A tryptophan set among the helices of the target marks this binding site, with several arginines nearby. The target was a BLUF (sensors of blue light using FAD) protein from Hymenobacter arizonensis, and the binder was a nanobody. All structures and binding effects here were computed, and only experiments could confirm them.

Target sequence: MTDPESLSAAQRRRLVAMAVALTAGTRLAPAAYERRLLADFEAGELTFAQLEDLLDRRVHQVLYHSRFAAPWGEADLVALLEWSRAHNAARGITGLLLCSDGCFVQVLEGAEAAVSDLYARIQRAPRHRDVVTVRQGLGPRRFAGWDMGFGYVQSPEMQHALAALDAPGPRLAPGVSDPQLRALLDAFE

Starting nanobody: QVQLVESGGGLVQAGGSLRLSCAASRSILSDYDVGWYRQAPGKQRELVADISISGSPFYADSVKGRFTIARDNAKNTAYLQMNSLKPEDTAVYYCNAVGFGVRFTPLWGQGTQVTVSS

A model of the two together, with the target as the first chain:
């Protein structure tokens, strides 16, 4: 990895402005994550090689929460996880599923077509009720190596996290200490 | 209760074709996403293809262009047409069905052997 020291702050600003102008009004126009990466490059926080690598590794991410439509036992959850892990491995989908008192919070990440197809199936499934999409868009893969991580979290912490996820503005949840729930909240701010 | 039965496996020479069938014991397959998985000796089970309730198929890269998944809801059956078979396709093939009820109840068949000789 090399970062030629010949690029000044002004040169970096011009490169970013040109890239934004050339892609404006197209499907290639930078979204929030790409704009953050470009700003980091402009500020000298990223080399050009690092910027390229991060852009090349972008995945589509969906963060949502939902409720079970009916009471589920532990066996139902085990069956879901076993199926999901095999299915997700074949499609290159990674993520984390957290469960508490009839609530799911899940992040799915991978290629846009694969994640969008799986999320559409989830949204149509009668077993999921009150599905709320918190975030979807491009970002870094955060759960590599997890075809689907799983955790059971305490109900009060889940309720605090759900309130934070649904609120406008910064996602601050000081009452959340569960490591998996914290990792999910931190991945999305 | 509901059972899946695979058929159509067997021995075939490389370059040949087979058609696998997955029949459900009740007339309910139309409410399921159906998939075909395979497992070779010493390897983990892998998804080969699936087809949604709406008929949207997915294929693993290793079989794309050679295999076709289909469903015939009137016959309560799903099919996997396997063309241009290779020795590396040798495996036990399993049918899987996942329903869209309020509970998650995946169904698995017992499997059918496919052997491709070089």
């Amino acid at each position: 990895m090399t970062d030629p020291e010949s690029l000044s702050a002004a040169q970096r600003r011009r490169l970013v402005a040109m890239a934004v102008a050339l892609t404006a009004g197209t499907r290639l126009a930078p979204a929030a994550y790409e704009r953050r990466l470009l700003a980091d490059f402009e500020a000298g926080e990223l080399t050009f090689a690092q910027l390229e690598d991060l852009l090349d590794r972008r995945v589509h991410q969906v963060l949502y929460h939902s409720r079970f439509a009916a009471p589920w036992g532990e066996a139902d959850l085990v069956a879901l996880l076993e199926w999901s892990r095999a299915h997700n491995a074949a499609r290159g989908i990674t993520g984390l599923l957290l469960c508490s008192d009839g609530c799911f919070v899940q992040v799915l990440e991978g290629a846009e077509a694969a994640v969008s197809d799986l999320y559409a199936r989830i949204q149509r499934a009668p077993r999921h009720r009150d599905v709320v999409t918190v975030r979807q868009g491009l970002g870094p893969r955060r759960f590599a190596g997890w075809d689907m991580g799983f955790g059971y979290v305490q109900s009060p912490e889940m309720q605090h996290a759900l309130a934070a996820l649904d609120a406008p503005g910064p996602r601050l949840a000081p009452g959340v200490s569960d490591p998996q729930l914290r990792a999910l909240l931190d991945a999305f701010e | 209760q509901v059972q899946l039965v695979e058929s159509g496996g067997g021995l075939v020479q490389a370059g040949g074709s087979l058609r696998l069938s997955c029949a459900a014991s009740r007339s309910i397959l139309s409410d399921y996403d159906v998939g075909w998985y395979r497992q070779a000796p010493g390897k983990q089970r892998e998804l080969v293809a699936d087809i949604s309730i709406s008929g949207s198929p997915f294929y693993a890269d290793s079989v794309k262009g050679r295999f076709t998944i289909a469903r015939d809801n009137a016959k309560n059956t799903a099919y996997l047409q396997m063309n241009s078979l290779k020795p590396e396709d040798t495996a036990v093939y399993y049918c899987n069905a996942v329903g869209f009820g309020v509970r998650f109840t995946p169904l698995w068949g017992q499997g059918t052997q496919v052997t491709v000789s070089s």

Numbering runs sequentially along each chain, not by an antibody scheme. Mutated residues always belong to the nanobody, and their contact partners to the target. The starting design served as the first lead.

## Candidate 1

Asp33 to Gly in CDR1 came with Gly101 to Asp and Phe104 to Val in CDR3. Asp33 had formed a salt bridge with Arg121, Gly101 had grazed Pro126 and Arg127, and Phe104 had rested against Trp72, Ala79, Leu80, Trp83 and Arg127. For this variant, predicted binding deteriorated. No reliable pose emerged, perhaps because a charge pair and an aromatic anchor vanished together.

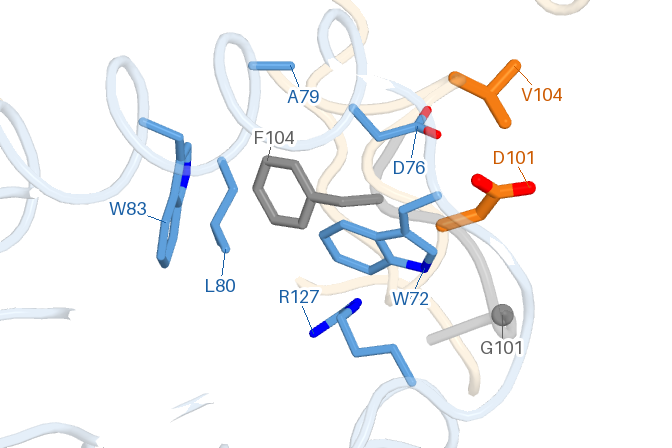
Phe104 to Val and Gly101 to Asp, overlaid on the lead's pose near Trp72, Trp83 and Arg127, with old side chains gray, new ones orange and target residues blue. Each close-up shows one of several predicted models, with close polar atoms joined by dashes; only those that persist from model to model count as bonds in the text.

## Candidate 2

The mutations were Asp50 to Val in CDR2, Gly99 to Tyr and Phe104 to Met. Asp50 had paired with Arg91 and Arg121, and Gly99 had made a backbone hydrogen bond to Arg127. According to the prediction, the variant bound worse than the current lead. Its placement was uncertain. Valine cannot balance arginine's charge, and methionine may have replaced the flat ring poorly.

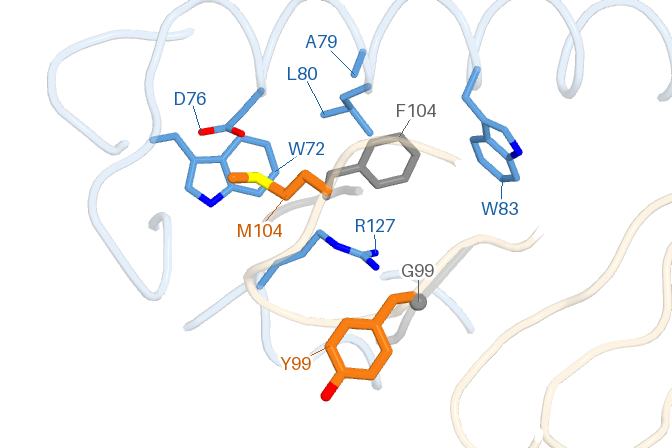
Phe104 to Met and Gly99 to Tyr, overlaid on the lead's pose near Trp83 and Arg127.

## Candidate 3

Gly99 to Asp accompanied Phe100 to Trp in CDR3, where the phenylalanine had lain against Ala125 and Pro126. The predicted effect on affinity was beneficial, and this became the current lead. Asp99 held no steady contact, but Trp100 reached Trp83, Leu118, Arg121, Ile122 and Ala125. The larger ring plausibly covered more of this mostly hydrophobic patch, although neither mutation was tested alone.

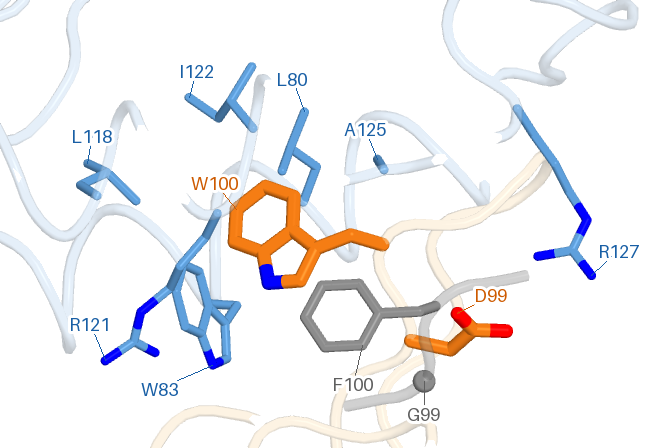
Phe100 to Trp and Gly99 to Asp, with Trp83, Leu118, Ile122 and Arg127.

## Candidate 4

Ser52 to Gln and Ile53 to Lys in CDR2 joined Val102 to His. Both CDR2 residues had brushed Arg124, and Ser52 also Arg121. Val102 had touched Ala70 and Arg127 and made a backbone hydrogen bond to Trp72. Binding probably weakened in the model. Gln52 hydrogen-bonded to Asp117, but Lys53 sat near Arg124 and His102 only skimmed Arg127. Repulsion and lost packing may have outweighed the new bond.

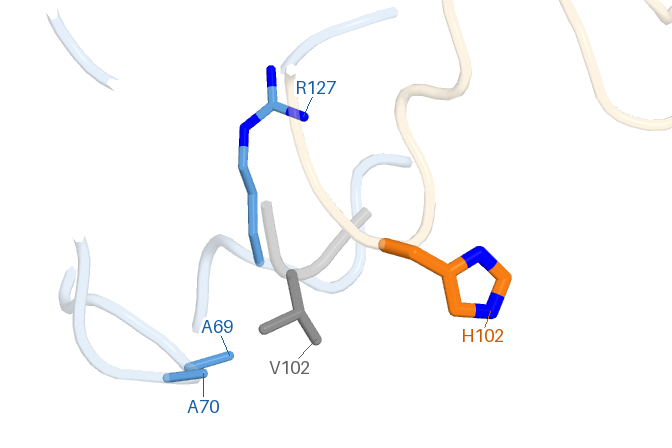
Val102 to His, with Ala69, Ala70 and Arg127.

## Candidate 5

Asp99 to Tyr changed a residue with no steady partner, while Phe104 to Ser changed the ring lying on Trp72, Ala79, Leu80 and Trp83. The variant was predicted to bind far worse than the current lead. It had no dependable pose, and small, polar serine likely left that hydrophobic surface uncovered.

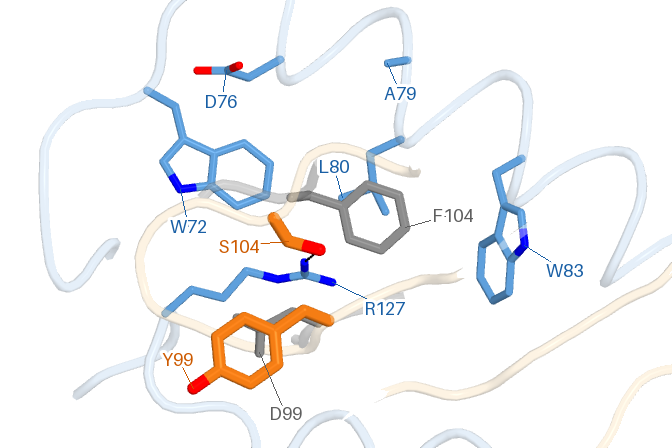
Phe104 to Ser and Asp99 to Tyr, with Trp72, Leu80, Trp83 and Arg127.

## Candidate 6

Trp100 to Ile altered the ring spanning Trp83, Leu118 and Ile122, and Gly101 to Glu altered a light contact with Trp72 and Arg127. The expected effect on affinity was strongly detrimental. No convincing complex formed. Isoleucine may have been too small, or the loop may have needed glycine's flexibility.

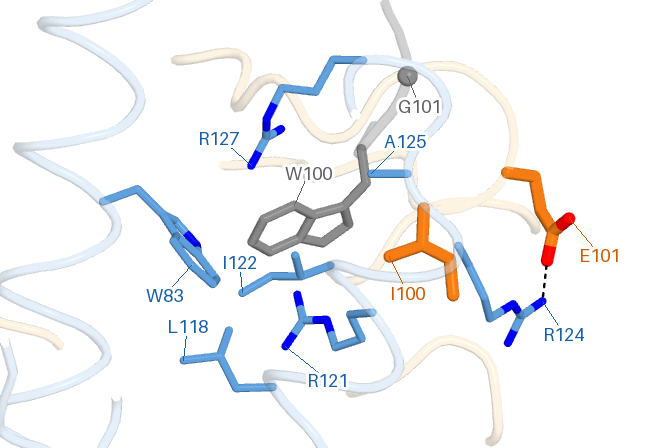
Trp100 to Ile and Gly101 to Glu, with Trp83, Leu118, Ile122 and Arg127.

## Candidate 7

Ile53 to Thr, at the edge of Arg124, came with Trp100 to Phe, which restored the original ring on the hydrophobic patch. Predicted binding declined. Thr53 had no steady partner, and Phe100 kept Trp83, Arg121 and Ala125 but missed Leu118 and Ile122. This suggested that tryptophan's extra reach mattered.

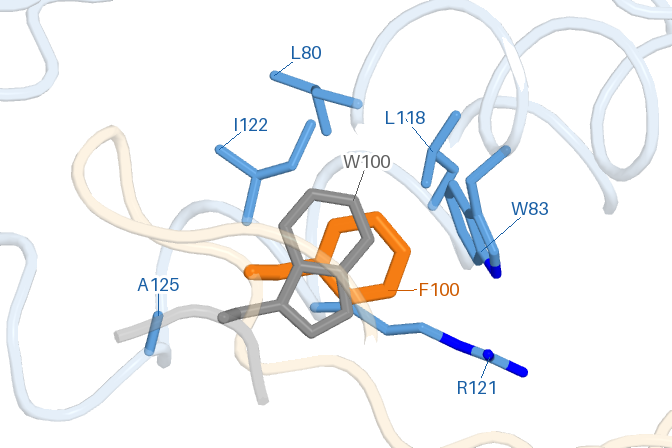
Trp100 to Phe, with Trp83, Leu118, Arg121, Ile122 and Ala125.

## Candidate 8

Trp100 to Phe returned alongside Ser52 to Asp, beside Arg121 and Arg124, and Val102 to Arg, beside Ala70 and Arg127. By the prediction, this variant bound less well than the current lead. Asp52 formed a salt bridge with Arg124, but Phe100 kept only Trp83 and Arg102 merely grazed Arg127. The charge pair apparently could not repay the lost packing.

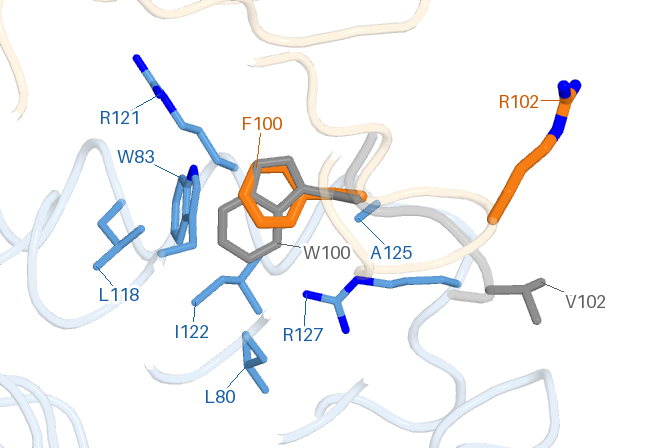
Trp100 to Phe and Val102 to Arg, with Trp83, Leu118, Ile122 and Arg127.

## Candidate 9

Asp50 to Glu was combined with Phe58 to Ile in CDR2. In the current lead, Asp50 bonded to His87 and Arg121, while Phe58 leaned on Ala90 and Arg91. The computed effect on affinity was severely detrimental. The pose was unresolved even with the charge retained, so the acid's length or the aromatic ring may have mattered.

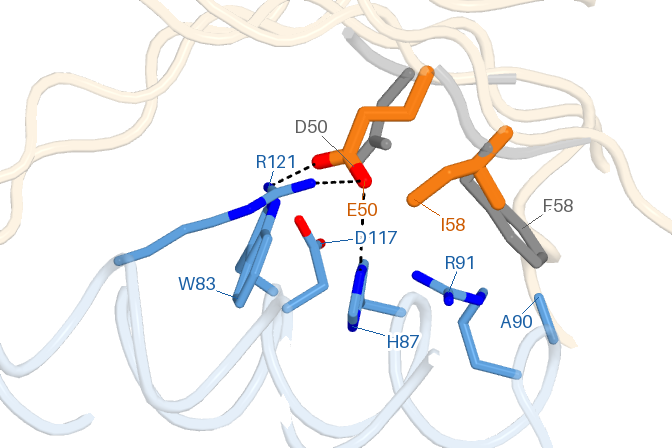
Asp50 to Glu and Phe58 to Ile, with His87, Ala90, Arg91 and Arg121.

## Candidate 10

Asp33 to Tyr and Arg103 to Val replaced residues that had formed salt bridges with Arg121 and Asp76, respectively. Modelled binding deteriorated sharply. No trustworthy pose remained, and either lost bridge, or tyrosine's bulk, could have been responsible.

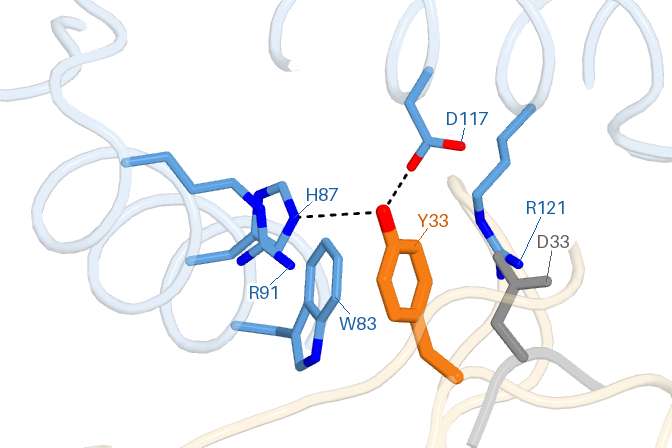
Asp33 to Tyr, with Trp83, Asp117 and Arg121.

## Candidate 11

Asp50 to Thr changed a partner of His87 and Arg121, and Phe104 to Glu changed the ring beside Leu80 and Trp83. The prediction put binding far below that of the current lead. The nanobody could not be placed reliably. A charge had left an arginine and another had entered a hydrophobic position, both probably costly.

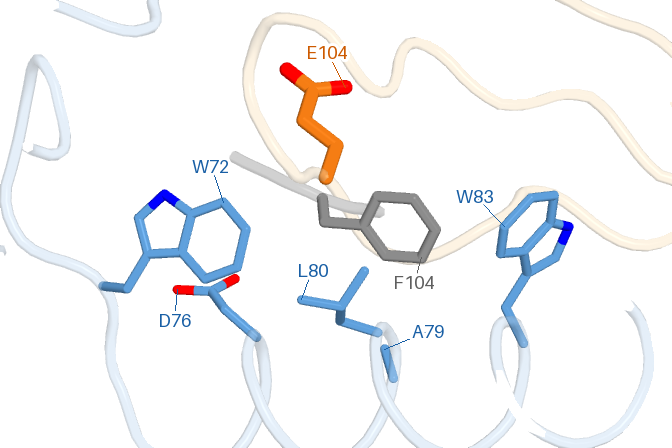
Phe104 to Glu, overlaid on the lead's pose near Asp76, Leu80 and Trp83.

## Candidate 12

Ser54 to Glu, Ser56 to Thr and Pro57 to Thr all lay in CDR2. Of the old residues, only Ser56 had a contact, a faint one with Asp117. The expected effect on affinity was beneficial, and all three passed into the current lead. Glu54 formed a salt bridge with Arg124, while the threonines changed little in their contacts. The added charge pair was the likeliest cause, though it was not isolated.

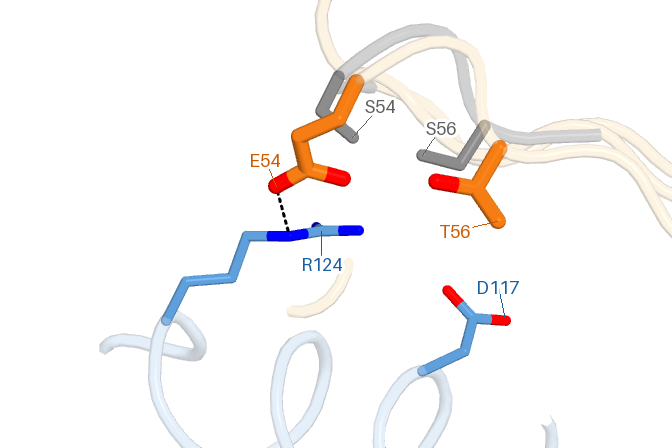
Ser54 to Glu and Ser56 to Thr, with Asp117 and Arg124.

## Candidate 13

The mutations were Asp33 to Arg, Asp50 to Leu and Ser52 to Asp. Both aspartates had paired with Arg121, Asp33 now also with Arg124, and Ser52 had brushed those arginines and Asp117. Predicted binding fell steeply. No credible pose was found, plausibly because a positive charge now faced the arginines in place of the original acids.

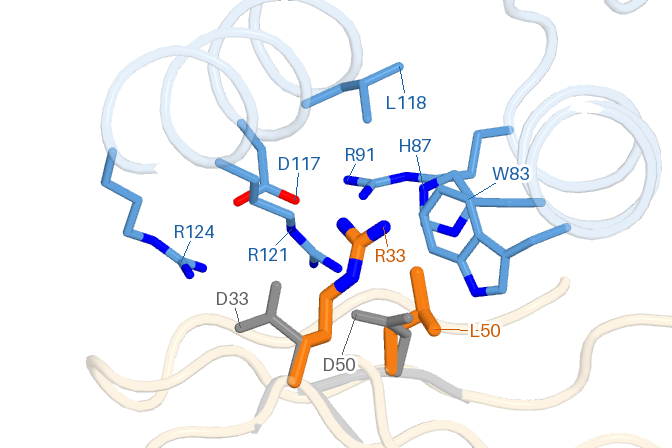
Asp33 to Arg and Asp50 to Leu, overlaid on the lead's pose near Arg121 and Arg124.

## Candidate 14

Asp50 to Gly changed a partner of Arg121, and Pro106 to Leu changed a CDR3 contact with Ala79. The variant was computed to bind much worse than the current lead. It adopted a different pose, with Gly50 just reaching Trp83 and Leu106 against Asp76. The missing salt bridge may have helped to orient the nanobody.

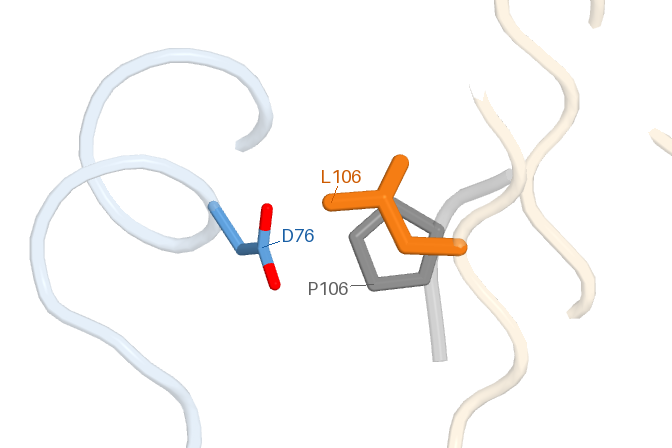
Pro106 to Leu beside Asp76, with the old binder overlaid on the new pose.

## Candidate 15

Asp50 to Gly was tried with Ile53 to Thr and Phe58 to Tyr. The old residues had engaged Arg121, Arg124, and Ala90 with Arg91, respectively. The predicted effect on affinity was strongly detrimental. No clear pose emerged. Since tyrosine preserves the ring, the missing acid was the more likely culprit.

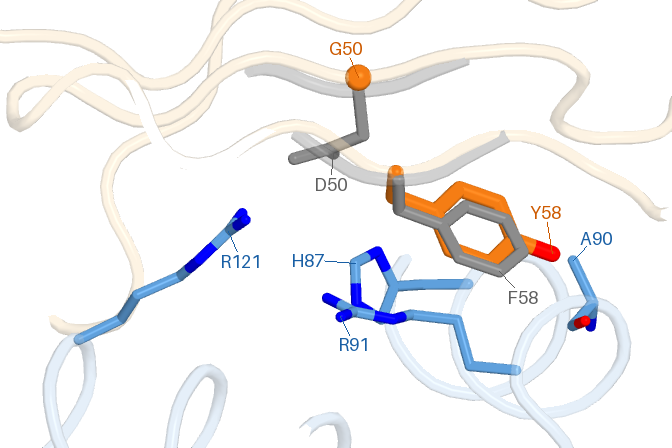
Phe58 to Tyr and Asp50 to Gly, overlaid on the lead's pose near Arg91 and Arg121.

## Candidate 16

Asp33 to Val, Ser52 to Leu and Phe58 to Leu put aliphatic side chains where the lead had met Asp117, Arg121, Arg124, Ala90 and Arg91. Binding was predicted to deteriorate greatly. The pose was undetermined, and these greasy groups were probably poor partners for such a charged surface.

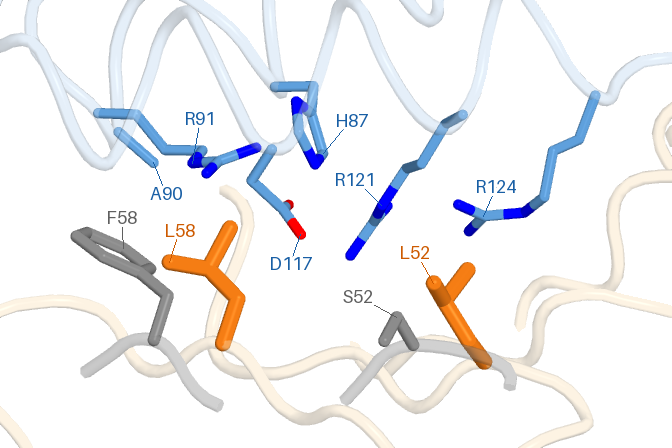
Phe58 to Leu and Ser52 to Leu, with Arg91, Asp117, Arg121 and Arg124.

## Candidate 17

Arg103 to Pro replaced the salt-bridge partner of Asp76, and Pro106 to Ser replaced the contact with Ala79. According to the prediction, the variant bound better than the current lead, and both mutations were kept. Pro103 rested against Asp76 and Ser106 skimmed Trp83. Trp100 gained contact with Leu80, while Phe104 lost Trp72. These contacts did not clearly explain the gain, though proline may have stiffened CDR3 in a useful shape.

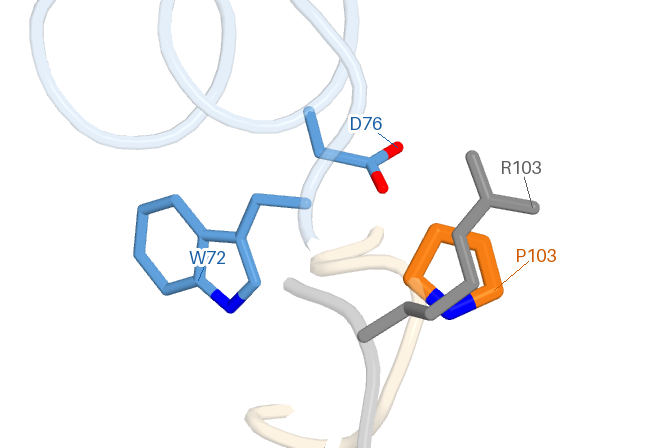
Arg103 to Pro, with Trp72 and Asp76.

## What the predictions favor

Candidate 17 was the best design overall, carrying the mutations of candidates 3, 12 and 17. It was predicted to bind far better than the start, with moderate confidence in its interface.

Final nanobody: QVQLVESGGGLVQAGGSLRLSCAASRSILSDYDVGWYRQAPGKQRELVADISIEGTTFYADSVKGRFTIARDNAKNTAYLQMNSLKPEDTAVYYCNAVDWGVPFTSLWGQGTQVTVSS

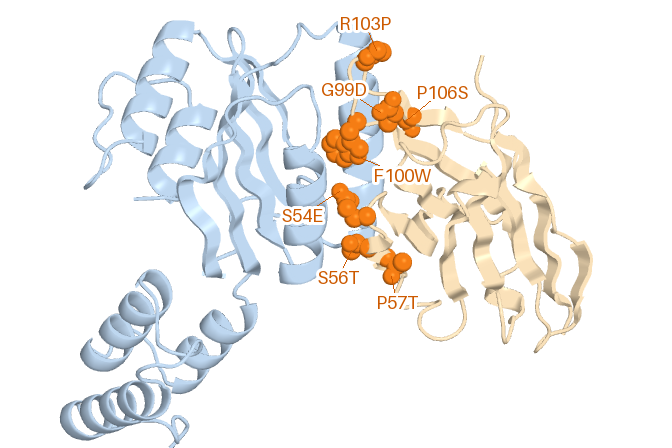
The final complex, with the target pale blue, the nanobody pale orange and side chains that differ from the start as orange spheres.

The predictions favored large aromatics around the target's Trp83. The nanobody's Trp100 reached Leu118 and Ile122, and its Phe104 covered Ala79 and Leu80. They also favored acids facing the target's Arg121 and Arg124, supplied by Asp33, Asp50 and Glu54. The nanobody's Phe58 against Arg91 and compact Val102 against Ala70 supported this core, whereas the salt bridge to the target's Asp76 appeared dispensable.

Because mutations always came in groups, individual roles remained inferences. The pattern argued against shrinking the nanobody's rings at 100 and 104, replacing its aspartates at 33 and 50, or placing positive charge beside the target's arginines.